# Nanobody recognition of a bacterial TGS domain-containing protein

Target, a bacterial TGS domain-containing protein: MTGTGPRYSTGLGLGEGALPRFVRAAHHLLGLRTFFTTGEKESRAWTFRAGSSAPECAGRIHTDFQRGFIRAETIRWDVLLDEGSWVRARESGLVRSEGKDYRPEDGDVMEFLFNV

Starting nanobody, numbered sequentially rather than by an antibody scheme: QVQLVESGGGLVQPGGSLRLSCVDSRSILKLNQVNWYRQAPGKERELVAALSISGGTDYADSVKGRFTISRDNAKNTVYLQMRDLKPEDTAVYYCNLFDWSRGEDGPWGQGTQVTVSS

Backbone model:
């Protein structure tokens, strides 16, 4: 696995309260936010500065993902948990396709599409 | 190391169909986004289609509606179904991916030639 974000294990790889409420409040005061990525065995949380673009957030994972950024499939963590899977969320029309100008929000779950 | 092998190319008339296969000897296709590319003589290699781990797809405008990327994890195979082929689709087609276990893109294979001519 890549990146330095903390790991979380759930049925969808996301856990409720992945960050303690105190740590989240401190993060918000410092202008920091969290996005999530999902994988086969685990999800990861990535800290980013509020106002970062989607390509910049992809770069937190790997510099090649910023360079090759095509788009980010995006959904809120709680919406994804309610649907139970990416497949169901996509079938329900709940997955957003976000481009280079998108500014991710705290709690976004993102899957980046990129050119290699 | 990962070895991706492309196949299914051939000579076809305009309007015809072909299905390309991308097979992986180490079973990592299901763990990675997989892309199809093509390179026509004298041109830069271009992205044709992308398939994310969760099943999201993206296509170049020139092939949207005519090409479909898909995955069969049981066979460790990613397909590119090409329909309504045109002479401008003539190229060598390659698949590739970013290998998460190594932190880099996989090596390019030899590709499979698609030739569309009357």
């Amino acid at each position: 696995m890549t990146g330095t974000g903390p790991r979380y294990s759930t049925g969808l790889g996301l856990g409720e309260g992945a960050l303690p409420r105190f740590v989240r409040a401190a993060h918000h005061l410092l202008g920091l936010r969290t996005f999530f990525t999902t994988g086969e065995k685990e999800s990861r949380a990535w800290t980013f500065r509020a106002g970062s673009s989607a390509p910049e957030c992809a770069g937190r994972i790997h510099t090649d993902f910023q360079r090759g950024f095509i788009r980010a499939e995006t959904i809120r963590w709680d919406v994804l948990l309610d649907e139970g899977s990416w497949v169901r969320a996509r079938e329900s029309g709940l997955v957003r396709s976000e481009g280079k100008d998108y500014r991710p929000e705290d709690g976004d779950v993102m899957e980046f599409l990129f050119n290699v | 190391q990962v070895q991706l092998v492309e196949s299914g190319g051939g000579l076809v008339q305009p309007g015809g169909s072909l299905r390309l296969s991308c097979v992986d000897s180490r079973s990592i296709l299901k763990l990675n986004q997989v892309n199809w590319y093509r390179q026509a003589p004298g041109k830069e290699r271009e992205l044709v289609a992308a398939l994310s781990i969760s099943g999201g797809t993206d296509y170049a405008d020139s092939v949207k509606g005519r090409f479909t990327i898909s995955r069969d994890n049981a066979k460790n195979t990613v397909y590119l179904q090409m329909r309504d082929l045109k002479p401008e689709d003539t190229a060598v087609y390659y698949c590739n991916l970013f290998d998460w276990s190594r932190g880099e893109d996989g090596p390019w294979g030899q590709g499979t030639q698609v030739t569309v001519s009357s």

All structures and binding outcomes here are computed predictions, and none was tested experimentally.

## CDR2 and the target's charged surface

The first mutant, G55D/D58Y, changed a glycine that grazed target R90 and an aspartate that lay against target I70 and formed a salt bridge with R71. It was predicted to be strongly deleterious relative to the starting design. No reliable binding mode emerged, perhaps because the salt bridge was gone or the loop needed glycine's flexibility.

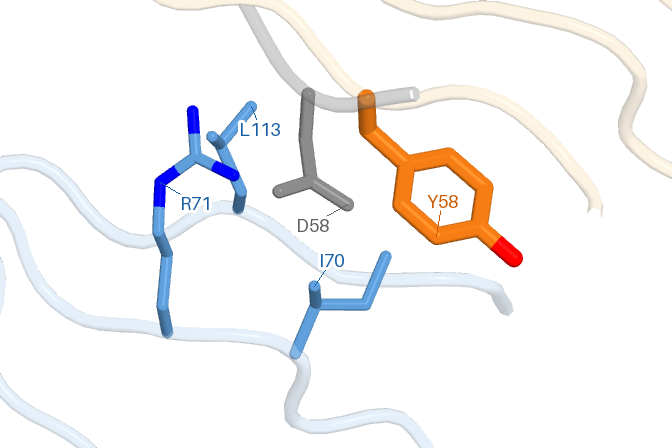
D58Y near target I70, R71 and L113, with the old side chain gray, the new one orange and target residues blue. The close-ups each come from a single predicted structure, whose polar contacts are dashed; the discussion ignores those that don't recur across predictions.

A50S/D58N replaced the same aspartate and an alanine that brushed target L113. A much weaker binder was expected. The complex was unresolved, and either the lost charge or a hydroxyl beside leucine could have contributed.

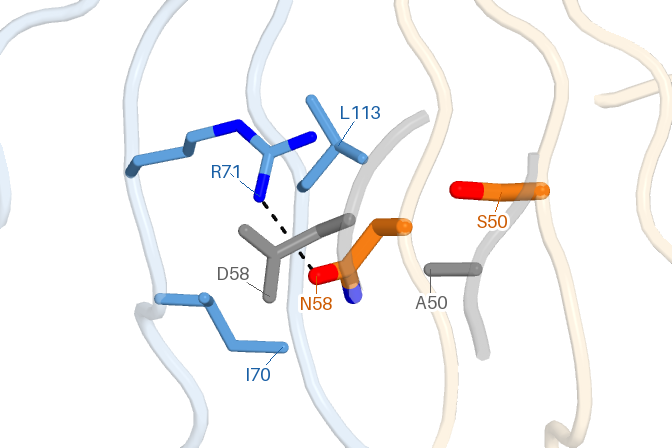
A50S/D58N near target I70, R71 and L113.

G55L/G56D gave side chains to both CDR2 glycines, which made slight contact with target R90 and, for G56, with E73 and L113. The prediction was strongly deleterious, without a dependable pose. The turn may have lacked room, or D56 may have been repelled by target E73.

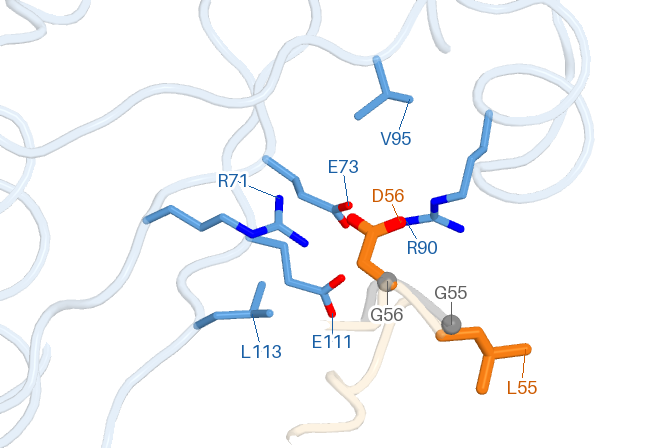
G55L/G56D overlaid on the earlier pose, near target E73, R90 and L113.

In S52H/S54A, both original serines had hydrogen-bonded to target E111. S52 also touched target L113, while S54 bonded to R90 and rested on W86. This mutant was expected to bind far more weakly. It found no convincing placement, suggesting that small hydroxyl side chains suited this polar network.

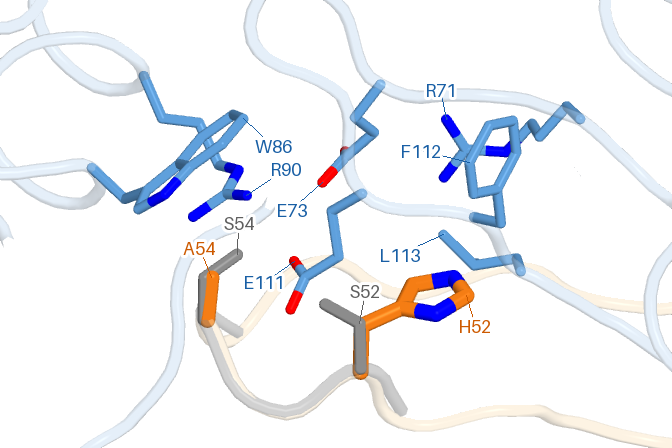
S52H/S54A overlaid on the earlier pose, near target W86, R90 and E111.

I53G/D58N altered the salt-bridging aspartate and an isoleucine whose backbone bonded to target E111. The pair was predicted to be deleterious. G53 kept the backbone bond and N58 still touched target I70, but the bridge to R71 disappeared. That loss was a plausible cause, although glycine may also have loosened the loop.

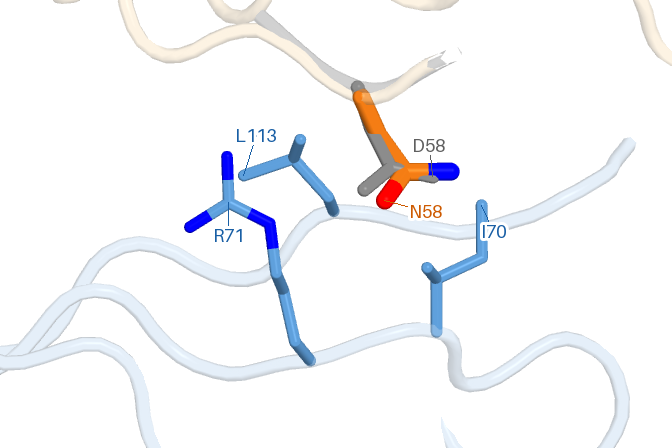
D58N near target I70, R71 and L113.

## CDR3, CDR1 and the target's C-terminus

D105G removed a CDR3 carboxylate that sat against V116, the target's last residue. It was predicted to be strongly beneficial and became the current lead. Glycine only skimmed that valine, so new contacts did not explain the gain. Removing a charge from a largely nonpolar neighborhood may have helped.

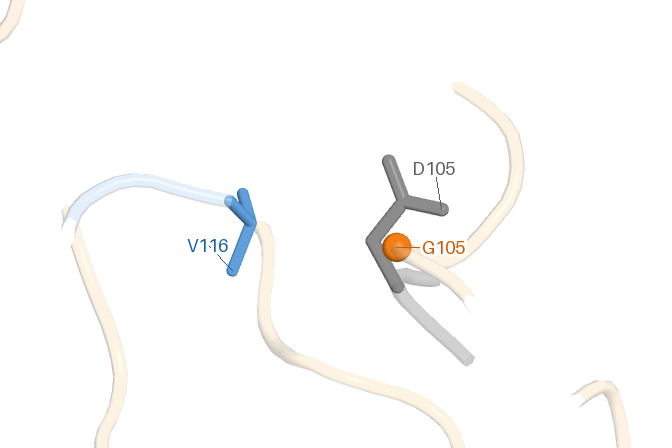
D105G beside target V116.

N32Y/Q33E changed CDR1, where N32 had no persistent contact and Q33 both touched target F114 and bonded to its backbone. Against the current lead, a far weaker binder was expected. No pose could be trusted. Glutamate cannot donate a hydrogen bond as glutamine does, though tyrosine's bulk may also have mattered.

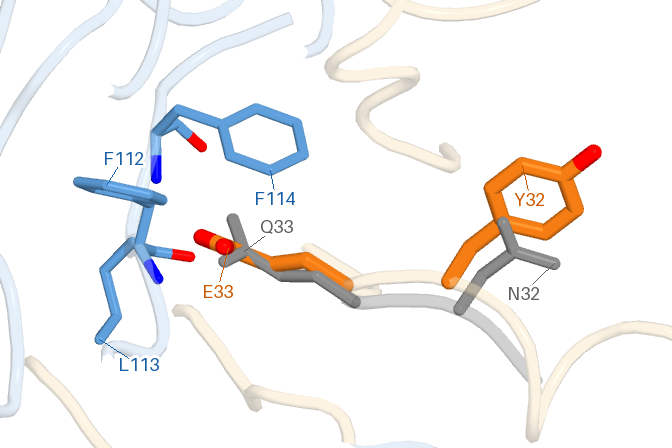
N32Y/Q33E overlaid on the earlier pose, near target F112, L113 and F114.

N35I/F98Y replaced an asparagine bonded to the backbone of target F114 and a phenylalanine nestled among target H62, D64, F65 and F114. The edits were predicted to be highly deleterious. I35 could not make the bond, Y98 touched only target F114 and V116, and binder W100 left target I61. Both polar anchoring and ring packing apparently suffered.

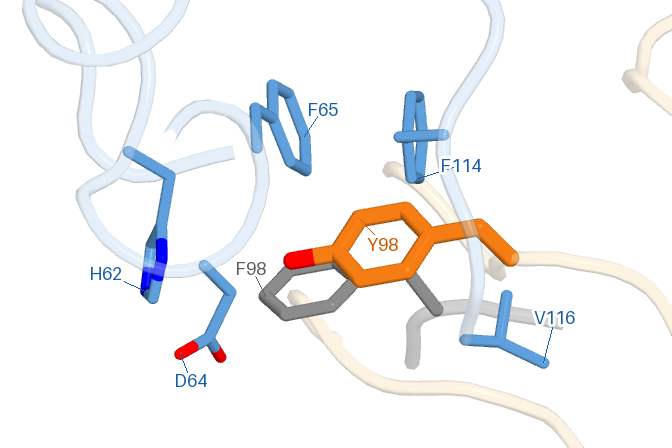
F98Y among target H62, D64, F65, F114 and V116.

F98R changed that nestled phenylalanine alone. Predicted binding was much weaker, and no credible complex formed. A flexible, charged chain was probably a poor substitute for a nonpolar ring among the target's aromatics.

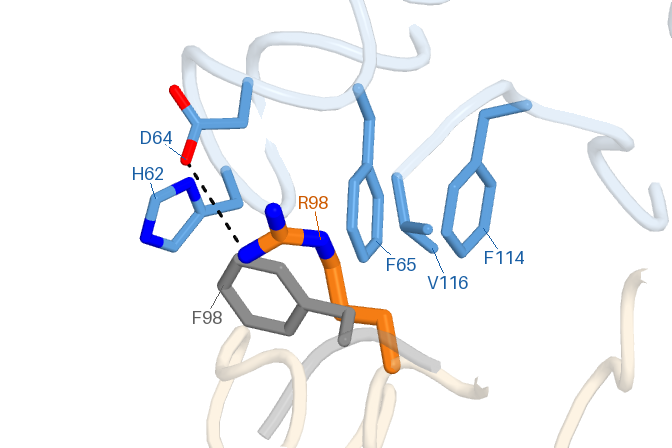
F98R near target H62, F65 and F114.

## The loops around target E111

S52P/I53V edited the serine that contacted target E111 and L113 and the isoleucine whose backbone bonded to E111. It was predicted to be strongly deleterious. V53 kept the backbone bond, but P52 merely touched that glutamate. The binder shifted: Q33 and N35 released the backbone of target F114, and Q33 turned to E111 and F112. Proline's missing hydroxyl and rigid backbone were plausible causes.

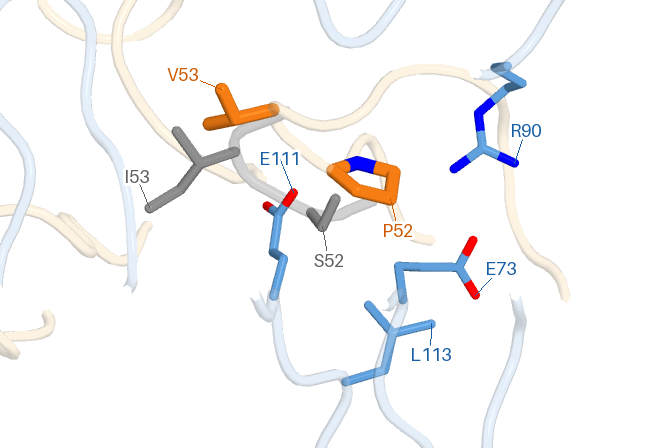
S52P/I53V near target E73, E111 and L113.

S54H/G55Y put rings in place of the serine bonded to target R90 and E111 and the glycine grazing R90. A far weaker binder was expected. The pose was undetermined, consistent with a turn too confined for large side chains.

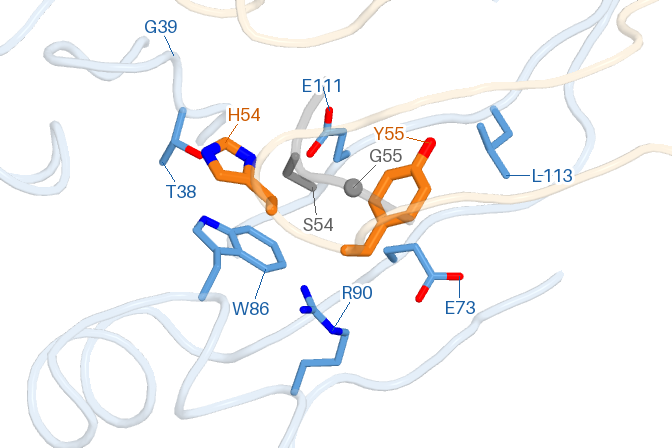
S54H/G55Y near target W86, R90 and E111.

I53V/W100V shortened the backbone-bonded isoleucine and a tryptophan that lay against target I61, H62 and F65. The predicted effect was strongly deleterious. V53 again kept its bond, while V100 reached target F65 and F114 but neither I61 nor H62. Valine probably covered too little of this surface, though its effect was not isolated.

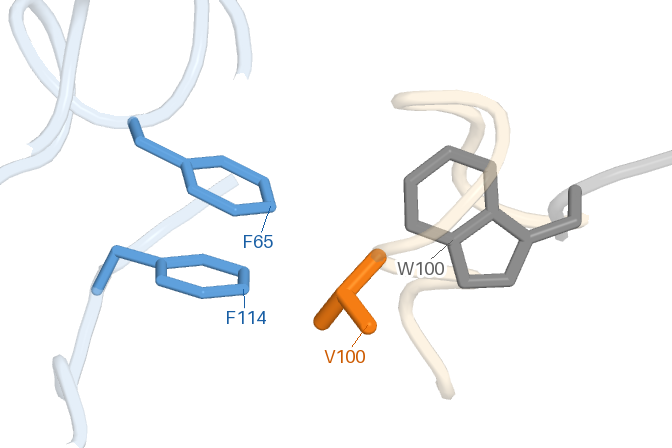
W100V near target F65 and F114, with the old binder overlaid on the new pose.

S52T/I53T placed threonines at the two CDR2 positions bonded to target E111. This pair was expected to weaken binding greatly. T52 bonded to target E73 instead, T53 added a side-chain bond to E111, and the binder moved, pulling Q33 and N35 off the backbone of target F114. The new bonds apparently did not compensate.

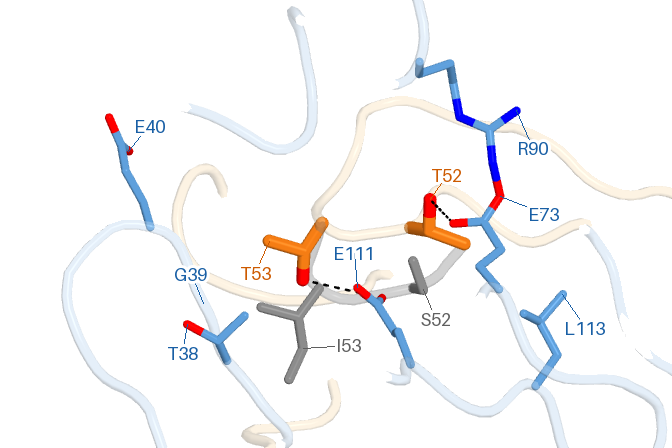
S52T/I53T near target E73, E111 and L113.

I28T/W100H replaced a CDR1 isoleucine with no lasting contact and the tryptophan against target I61, H62 and F65. It was predicted to be beneficial and became the current lead. The binder repositioned, with H100 lying against target T37, E111 and F112 and bonding to the F112 backbone. The T28 backbone and N32 bonded to target E40, and Q33 moved to target E111 and F112.

The bonds to the backbone of target F114 were lost here too, so they were not indispensable. Histidine's ability to both pack and hydrogen-bond may have supported the new pose, but the edits were not tested separately.

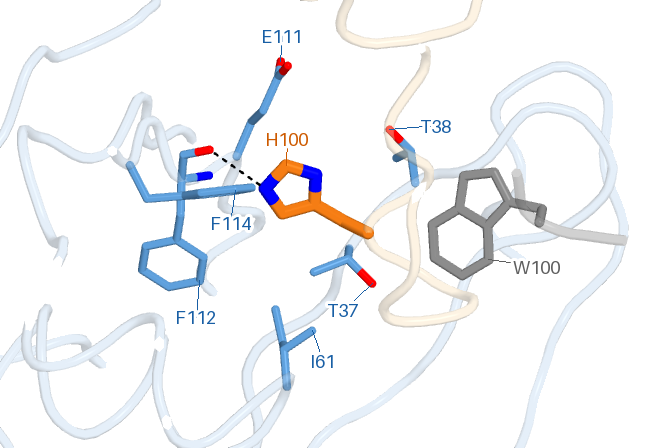
W100H near target T37, E111 and F112, with the old binder overlaid on the new pose.

S54R/D58E lengthened two side chains. S54 now bonded to target E73 and R90 and touched W86, while D58 still met target I70 and R71. A much weaker binder was expected, and no well-defined complex appeared. Arginine may have crowded or repelled target R90, and glutamate kept the charge but changed its reach.

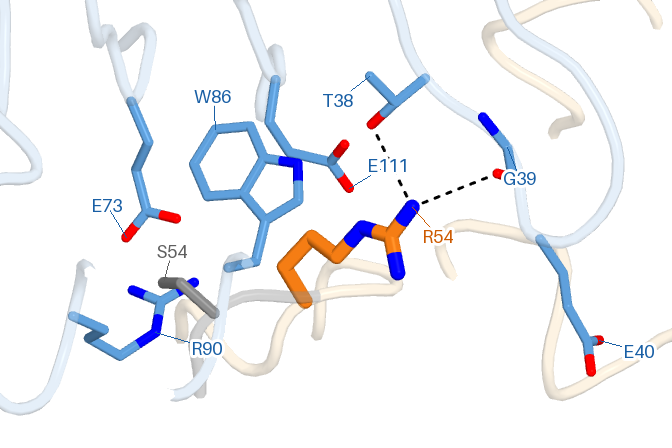
S54R near target E73, W86 and R90.

## CDR3 and the target's aromatic patch

F98V shrank the residue that now rested on target F65 and F114. This was predicted to be highly deleterious. V98 touched target F114 and V116 but not F65. The binder shifted, regaining its bonds to the F114 backbone while losing those to E40 and the one from Q33 to E111. Hydrophobicity alone seemed insufficient without the ring's size and shape.

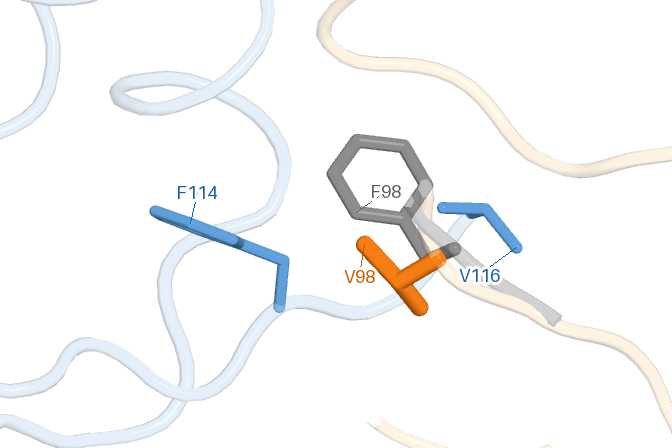
F98V near target F114 and V116, with the old binder overlaid on the new pose.

L31Y/G105F changed a leucine against target E40 and a glycine that now had no steady contact. The mutant was expected to be a stronger binder and became the current lead. Y31 stayed against target E40, while F105 met target H62, F65 and F114, and F98 gained I61 and H62. The bonds from T28 and N32 to target E40 disappeared. A fuller aromatic cluster was the likeliest explanation, although Y31 may have contributed.

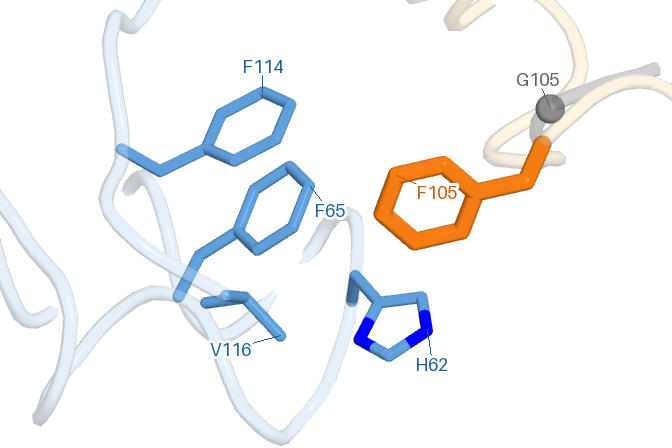
G105F near target H62, F65, F114 and V116.

Q33N/R102G shortened the glutamine that bonded to target E111 and the F112 backbone and touched F114, along with an arginine that grazed target R44. The prediction was strongly deleterious. N33 kept the bonds but not the F114 contact. F98 left target H62, and binder S101 lost its bonds to the backbone of target T37 and T38. Shorter reach or a looser CDR3 could have been responsible.

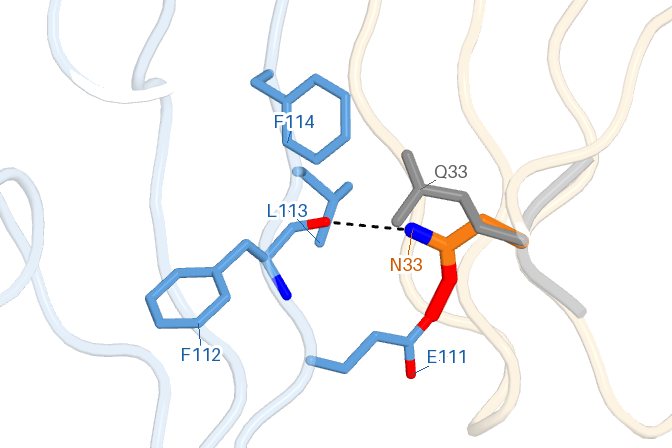
Q33N near target E111, F112 and F114.

H100I/G103W replaced the histidine held against target T37, E111 and F112 and a glycine that brushed target I61 and H62. It was expected to be a far weaker binder. W103 reached target I61 and F65, but I100 made no lasting contact. The pose shifted, breaking the bonds from Q33 to target E111 and F112 and from S52 to target E73. The added ring apparently could not replace the histidine's anchoring.

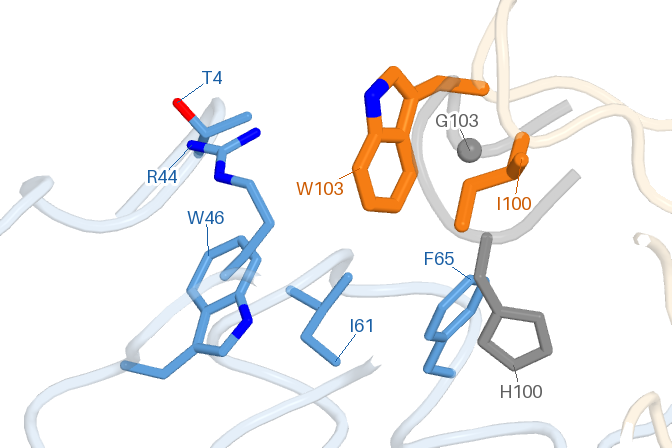
H100I/G103W near target R44, W46, I61 and F65, with the old binder overlaid on the new pose.

## What the target wants from a binder

The best design carried I28T/L31Y/W100H/D105F and was expected to be a much stronger binder than the start, with a confidently modelled interface.

Its sequence: QVQLVESGGGLVQPGGSLRLSCVDSRSTLKYNQVNWYRQAPGKERELVAALSISGGTDYADSVKGRFTISRDNAKNTVYLQMRDLKPEDTAVYYCNLFDHSRGEFGPWGQGTQVTVSS

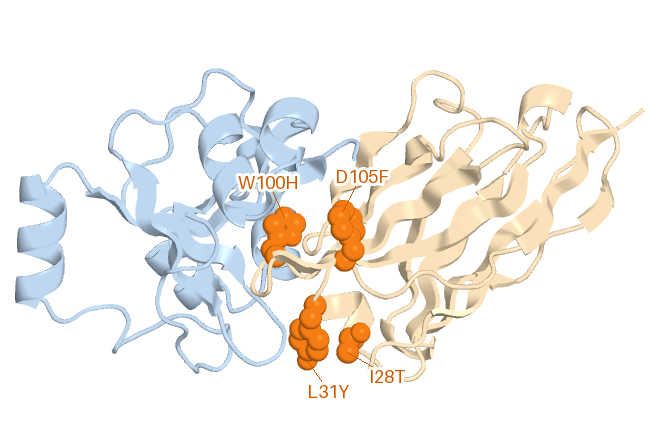
The final complex, with the target pale blue, the binder pale orange and side chains that differ from the start as orange spheres.

The predictions favored aromatic rings at binder positions 98 and 105, against the patch formed by target I61, H62, F65 and F114. Phenylalanine was the best residue tried at 98. At 105, glycine was preferred to aspartate, and phenylalanine did better still when paired with Y31, which lay against target E40.

Beside this patch, they favored side chains able to bond to the target's exposed backbone. Binder Q33 and H100 both engaged target F112, Q33 also bonded to E111, and S101 reached target T37 to G39.

In CDR2, they favored small polar residues, with S52 and S54 facing target E73 and R90, I53 against target W86 and E111, and glycines at 55 and 56. D58 was best left beside target I70, although its salt bridge was absent from the final model. These preferences came from paired edits, so individual contributions remained uncertain.

The changes to avoid, on these predictions, were bulk in the CDR2 turn, a charged or small residue at 98, an acid at 105 and, less certainly, an aliphatic residue at 100 or a replacement for Q33.